User: The target is a DUF1799 domain-containing protein from Rhodobacterales: MQDEEEEDGLWPEHLPAVEAFIAVQDQWRVVAGFGGAFWLGLDHAACEASLRLAGIAVTPALWAELRVIETGVKAVLNGS

The starting nanobody, numbered sequentially along its chain, is: QVQLVESGGGLVQPGGSLRLSCAASGFTVSTYDLAWFRQAPGKEREGVSWLLVFLSGPTYVDSVKDRFTISRHNANNTVYLQMNMLKPEDTAIYYCAAKESYEGGYTLRNFDYWGQGTQVTVSS

Predicted structure:
Amino acid sequence: MQDEEEEDGLWPEHLPAVEAFIAVQDQWRVVAGFGGAFWLGLDHAACEASLRLAGIAVTPALWAELRVIETGVKAVLNGS
Amino acid sequence: QVQLVESGGGLVQPGGSLRLSCAASGFTVSTYDLAWFRQAPGKEREGVSWLLVFLSGPTYVDSVKDRFTISRHNANNTVYLQMNMLKPEDTAIYYCAAKESYEGGYTLRNFDYWGQGTQVTVSS
């Protein structure tokens, strides 16, 4: 089996994906509960609209990287 | 009071290496978003590399990827930029920048604290 790639470098290393996240970072879905807020994830339809209006071309690769960033930020926000 | 002080700049030949240091005081480098910027003569200041608290690893502009490495050393509260395979195009004043993570959202440009800069000259 060939596994000469894989583990390292899965985190966002591409500047366009970080810029896209910054452009949509206010589009979170949040649920208020007894213990405070729980962050569900970005509203993907709102994100797509925001990116389109900002003139940011959304490719499958960019979207995948954005989802990786979303997961990391969600963990930070919910880990309080 | 937050302060950032850069050092390690100088004159180097193409292909050479330099390590820039940014000594921080007034905050802990592990809790802030950190970045290196540069400004070449006659050009706008541009970001070069970032350590954002919410990401597990560093981010670089394409022109320096695989040549530059940003790191932080928590014990001495210092941020580093290791620059290898330097090119004349890397000639610039290099600035260290910091922003309290998450306060007011994330950014790649609008950092709150800046050092005075250190000159890097790559010349044959």

Reply: Structures and outcomes here are all computed rather than measured, with each effect on binding judged from how a structure prediction model rates the interface.

User: What does G105A/Y106L do in the binder's CDR3? G105 grazes the target's Q25, while Y106 rests against F21 and hydrogen-bonds to Q25 through its backbone.

Reply: Predicted binding is much weaker. The mutant has no reliable placement on the target, so contacts cannot explain the loss. The starting design stays.

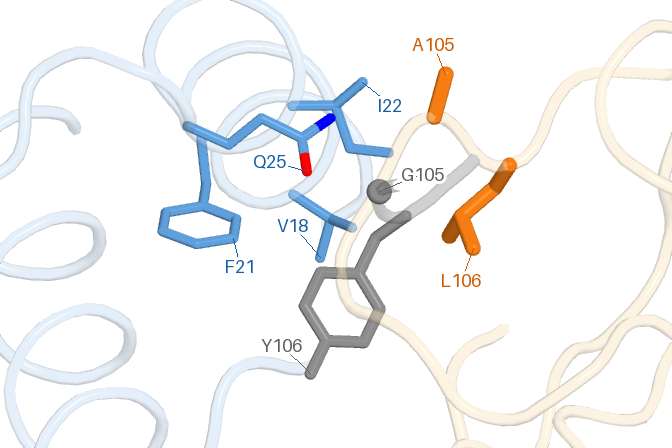
G105A/Y106L overlaid on the earlier pose near target F21, I22 and Q25, with old side chains gray, new ones orange and target residues blue. Here and below, any dashes link polar atoms that lie close in one sampled model; only those that persist from model to model count as bonds in the text.

User: And F54V/L108R? F54, in CDR2, contacts the target's I69 and V73; L108, in CDR3, lies against V18, E19 and I22.

Reply: The modelled interface deteriorates sharply, leaving no dependable pose, and the pair is dropped. Valine may reach too little of one greasy patch, or arginine may bring an unwelcome charge to the other.

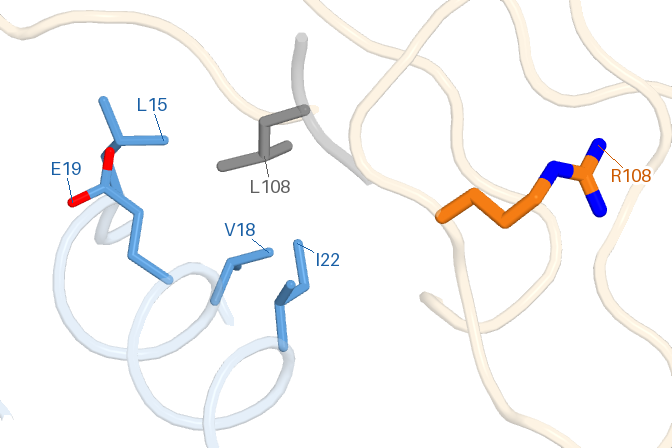
L108R overlaid on the earlier pose beside target V18, E19 and I22.

User: What about S56N/G105L/Y106L? S56, in CDR2, touches and hydrogen-bonds to the target's W11, while G105 and Y106 sit by Q25.

Reply: This mutant is predicted to bind better and becomes the best design so far. N56 only brushes the target's D8 and E13, and L105 brushes Q25. L106 keeps the backbone bond and meets both F21 and I22.

The pose shifts too: binder F54 trades target I69 for V76 and L77, L55 gains E13, and W50 and Y102 lose their packing. Since Y106L also appears in the first mutant, the gain probably depends on its companions.

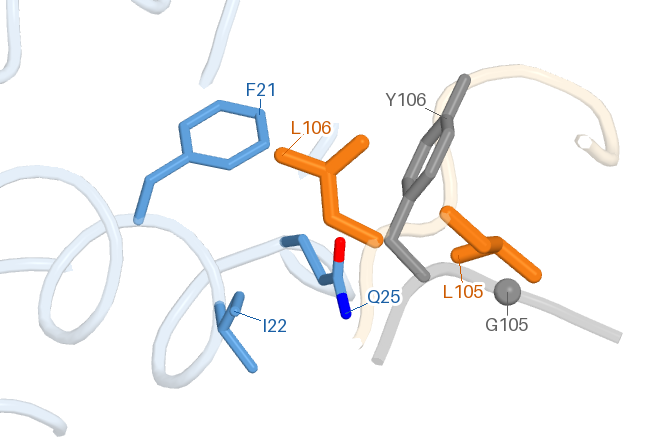
G105L/Y106L near target F21, I22 and Q25, with the old binder overlaid on the new pose.

User: How does F54L fare alone? The ring now lies on the target's V73, V76 and L77.

Reply: The modelled interface improves, and F54L is carried forward. Leucine keeps V73 and V76, while binder T59 gains target V18 and L55 lets go of E13. A smaller, flexible hydrophobic side chain may fit this helix face more easily, letting the loop settle.

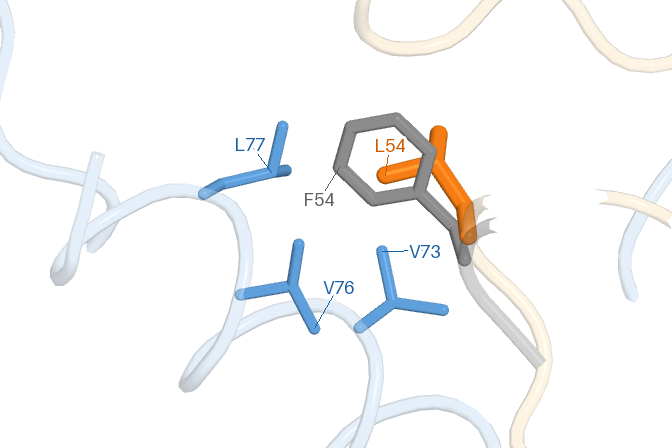
F54L beside target V73, V76 and L77.

User: What happens with N56H/G57P? N56 lightly touches the target's L10 and E13, and G57 skims W11 and E13.

Reply: The pair is predicted to be very harmful and is discarded. No credible complex emerges. Proline restricts the backbone and removes its amide hydrogen, which could distort CDR2, though histidine may contribute.

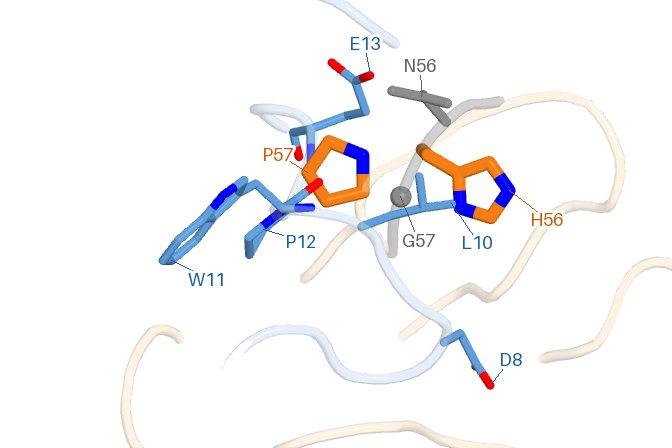
N56H/G57P overlaid on the earlier pose near target L10, W11 and E13.

User: And W50Y/L52I in CDR2? W50 has only marginal contact with the target's L15, and L52 with V18.

Reply: It is a far poorer predicted binder, with no trustworthy pose, so both original residues stay. Such faint contacts don't explain the loss; these side chains may instead support the loop's shape.

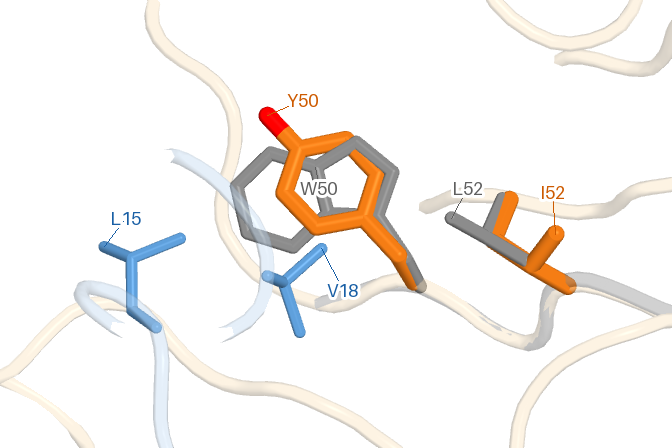
W50Y/L52I overlaid on the earlier pose near target L15 and V18.

User: What does G57Q do by itself? The glycine just skims the target's W11 and E13.

Reply: Predicted binding is much weaker, and the model cannot place the mutant with confidence. Glycine stays. Having no side chain, it may allow a backbone bend or a close approach to the target that glutamine prevents.

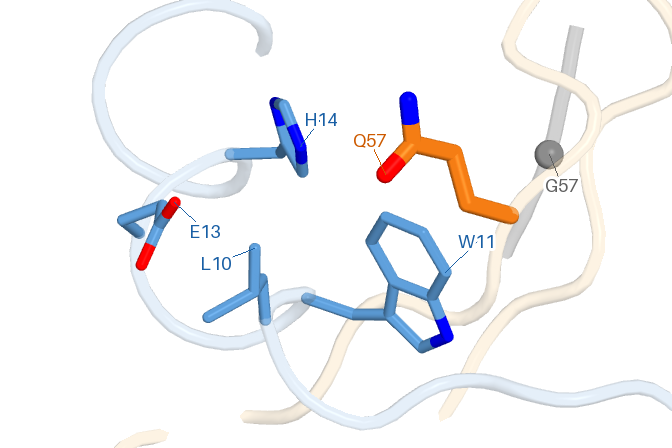
G57Q near target L10, W11 and E13.

User: How about W50M/P58K? W50 grazes the target's L15. P58, also in CDR2, sits against P12 and shares a backbone hydrogen bond with E13.

Reply: The modelled interface deteriorates badly, no convincing pose remains, and neither substitution is kept. Lysine might seem suited to so acidic a target, but any benefit is invisible here. Losing the tryptophan's support is one possible cause.

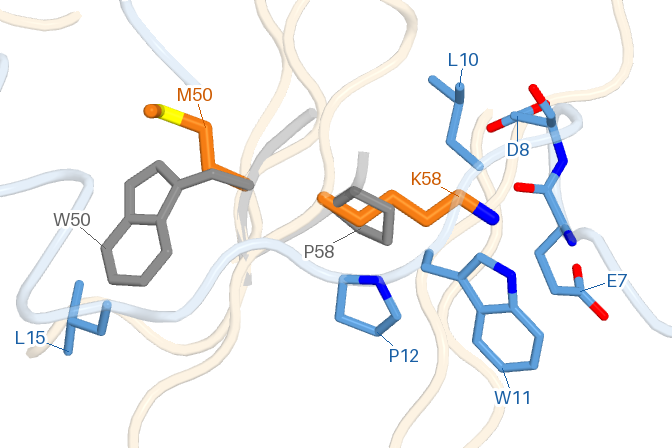
W50M/P58K overlaid on the earlier pose near target W11, P12 and L15.

User: What about P58Y/L106V? P58 has those same contacts, and L106 touches the target's F21 and I22, with its backbone bonded to Q25.

Reply: This is a better predicted binder and the new best design so far. Y58 lies along the target's L10, W11 and P12, and its backbone bonds to those of both W11 and E13. Unlike proline, tyrosine has an amide hydrogen to donate, which plausibly extends this strand-like pairing.

V106 keeps I22 and the Q25 bond but releases F21, which binder L54 and L55 now reach. L55 also gains I69, while Y60 loses P12. The credit cannot be divided between the substitutions.

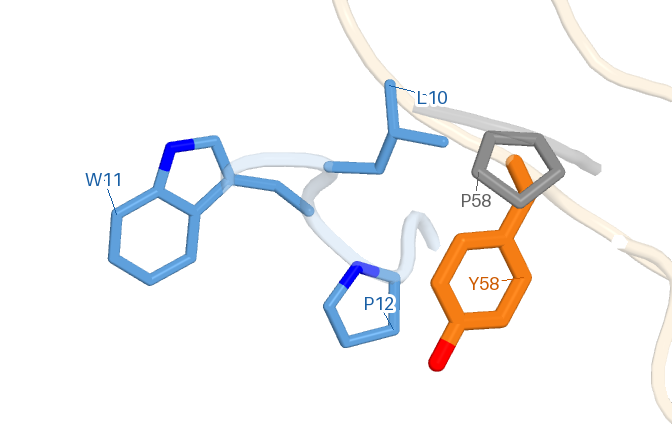
P58Y beside target L10, W11 and P12.

User: And L54F/N56S, restoring two starting residues? L54 contacts the target's F21, V73, V76 and L77. N56 hydrogen-bonds to the G9 backbone and pairs its own backbone with W11.

Reply: The mutant is predicted to bind much worse and is set aside. F54 misses F21, and S56 keeps the W11 pairing but loses G9. Binder L55 comes off F21 and V73, although V106 picks up F21. The ring may displace its neighbor, and serine may be too short.

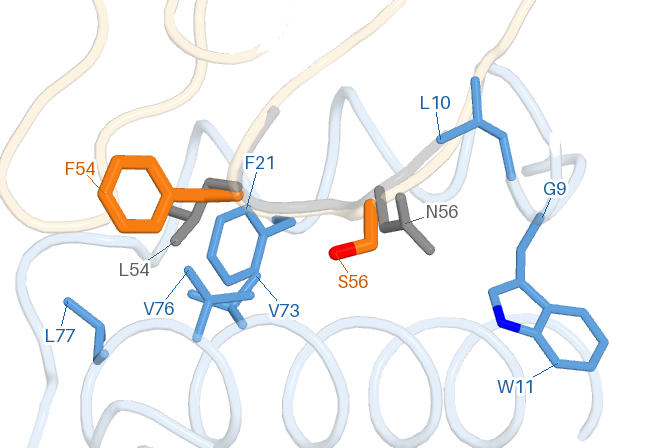
L54F/N56S near target G9, W11, F21, V73 and V76.

User: What does L51P/L55Y do in CDR2? L51 touches the target's L10, and L55 nestles among V18, F21, I69 and V73.

Reply: The modelled interface deteriorates severely, with no reliable pose, so both leucines remain. Tyrosine could be too large and polar for the hydrophobic space between the helices, and proline could disrupt the strand entering the loop.

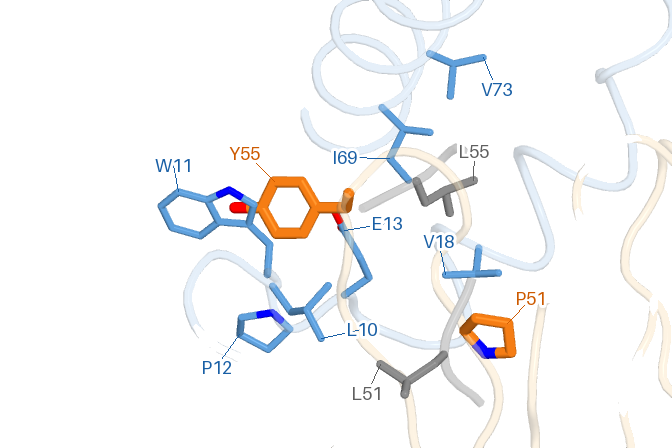
L51P/L55Y overlaid on the earlier pose near target L10, V18, I69 and V73.

User: How does V106F fare? The valine rests on the target's I22 and bonds to Q25 through its backbone.

Reply: Predicted binding is weaker, so valine stays. F106 keeps those contacts and adds V18 and F21, and binder V61 gains L15. However, binder L54 loses F21, V73 and V76. The larger ring seems to gain its contacts at CDR2's expense.

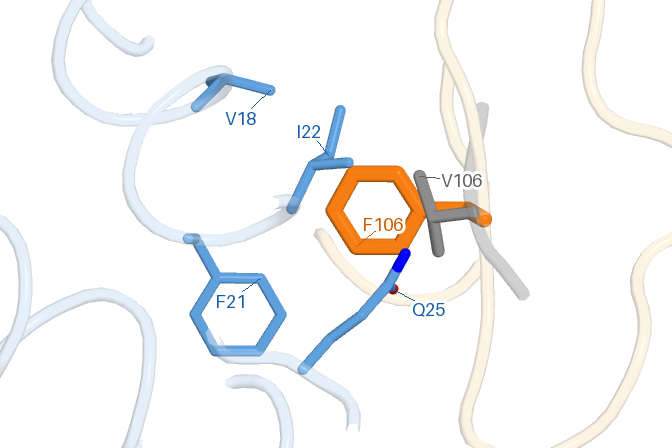
V106F beside target V18, F21, I22 and Q25.

User: What about L54I/Y58A/V106Y? L54 meets the target's F21, V73, V76 and L77, Y58 covers L10 to P12, and V106 touches I22.

Reply: Together they are predicted to be very harmful, and none is kept. I54 loses F21, A58 retains only the backbone bonds, and Y106 leaves I22 to lean on Q25. Binder L55 loses I69 and V73, and N56 loses G9. New contacts from binder W50 and H73 apparently cannot offset the thinner hydrophobic packing.

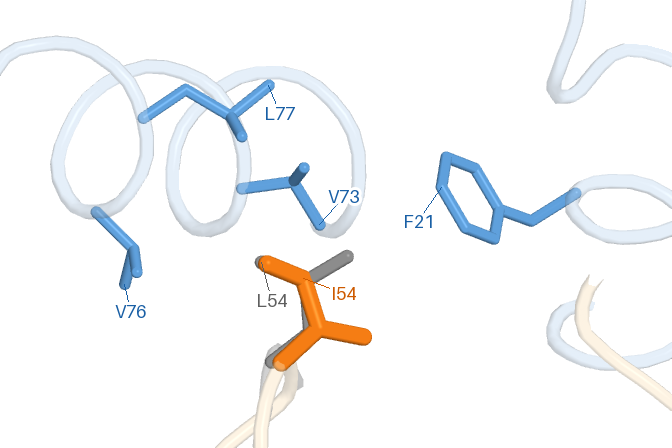
L54I near target F21, V73, V76 and L77.

User: And N56Q/Y58T? N56 bonds to the backbones of the target's G9 and W11. Y58 lies along L10 to P12 and pairs with W11 and E13.

Reply: The modelled interface improves, making this the best design so far. Q56 gives up G9, keeps the W11 pairing and reaches V76. T58 retains both backbone bonds without the ring's packing, suggesting that the ring is dispensable. Threonine's preference for extended strands may help, as may glutamine's length, but neither is isolated.

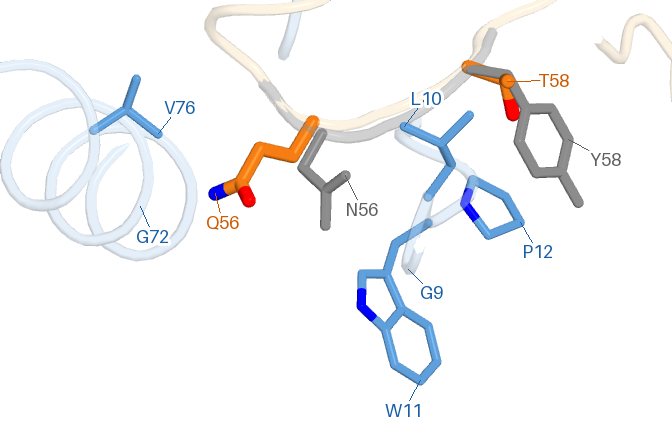
N56Q/Y58T near target G9, W11, P12 and V76.

User: What happens with G57M/T58F/V106I? G57 brushes the target's L10 and W11, T58 pairs with W11 and E13, and V106 contacts I22 and Q25.

Reply: This mutant is a much poorer predicted binder and is dropped. M57 reaches I69, and F58 touches P12 but loses both backbone bonds. I106 behaves like valine. Binder L55 loses V73, and Q56 loses V76. A side chain at 57 may push the loop out of its pairing, consistent with G57Q.

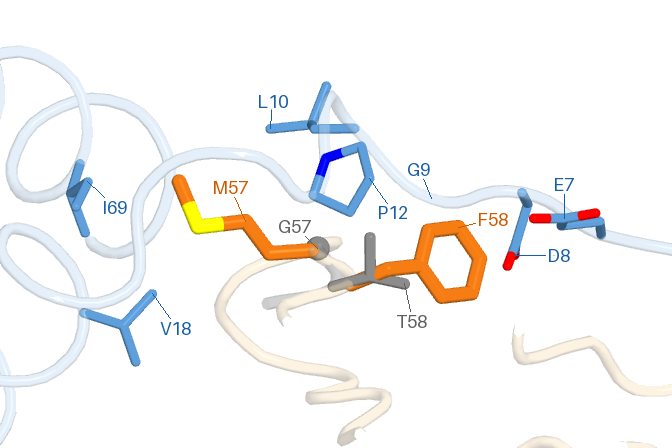
G57M/T58F near target L10, P12 and I69.

User: How about L54W? The leucine lies against the target's V73, V76 and L77.

Reply: Predicted binding is far weaker, and no dependable pose is found, so leucine stays. Tryptophan is probably too bulky here, in line with leucine's advantage over phenylalanine.

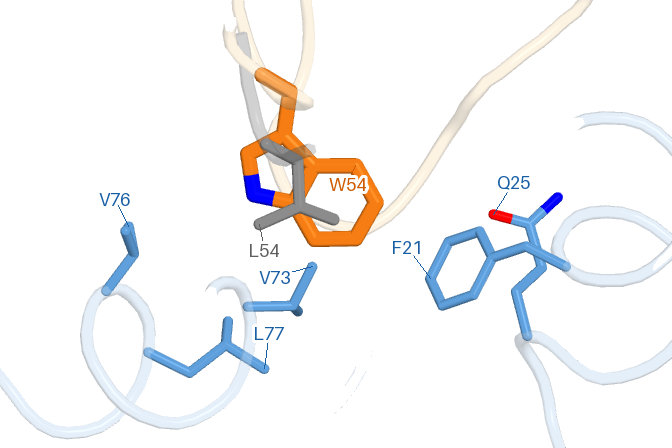
L54W near target F21, V73, V76 and L77.

User: And G57S/T58H/L108I? G57 skims the target's L10 and W11, T58 pairs with W11 and E13, and L108 contacts V18 and I22.

Reply: The modelled interface deteriorates greatly, with no credible pose, and the mutant is discarded. Losing the glycine is a likely cause, given G57Q, but the other substitutions cannot be cleared.

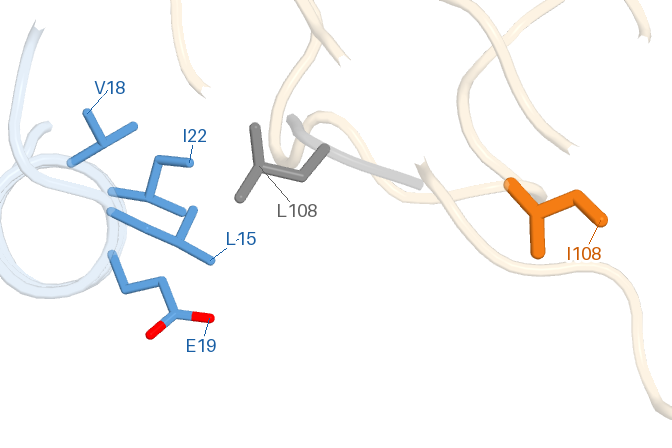
L108I overlaid on the earlier pose near target V18, E19 and I22.

User: Which design is best overall?

Reply: The one reached with N56Q/Y58T, which has a confidently modelled interface and is predicted to bind far better than the start. It carries F54L/S56Q/P58T/G105L/Y106V: QVQLVESGGGLVQPGGSLRLSCAASGFTVSTYDLAWFRQAPGKEREGVSWLLVLLQGTTYVDSVKDRFTISRHNANNTVYLQMNMLKPEDTAIYYCAAKESYEGLVTLRNFDYWGQGTQVTVSS

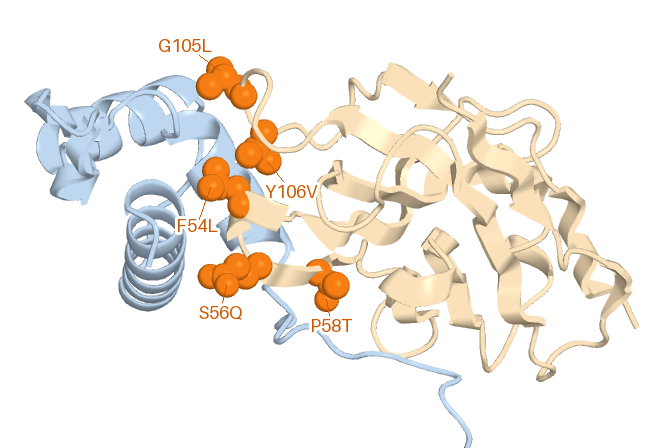
The whole final complex, with the target pale blue, the binder pale orange and side chains that differ from the start as orange spheres.

User: What does this target want from a binder?

Reply: The predictions favor moderately sized aliphatic side chains against its helices. Binder L54 covers target V73, V76 and L77, while L55 fits among V18, F21, I69 and V73. From CDR3, V106 and L108 meet I22, with L108 also on V18 and both L105 and the V106 backbone engaging Q25.

They also favor backbone pairing with the target's loop. Binder Q56 and T58 pair with W11, T58 also with E13, and the polar T59 bonds to the backbones of E13 and L15. Position 58 accommodates threonine or tyrosine, while 57 appears to need glycine, since every mutant replacing it is predicted to bind much worse.

In this pose, the predictions argue against aromatic rings at 54 and 106, even when they add local contacts. Changing W50, L51, L52, L55 or L108 also looks risky, though that evidence comes only from combined substitutions.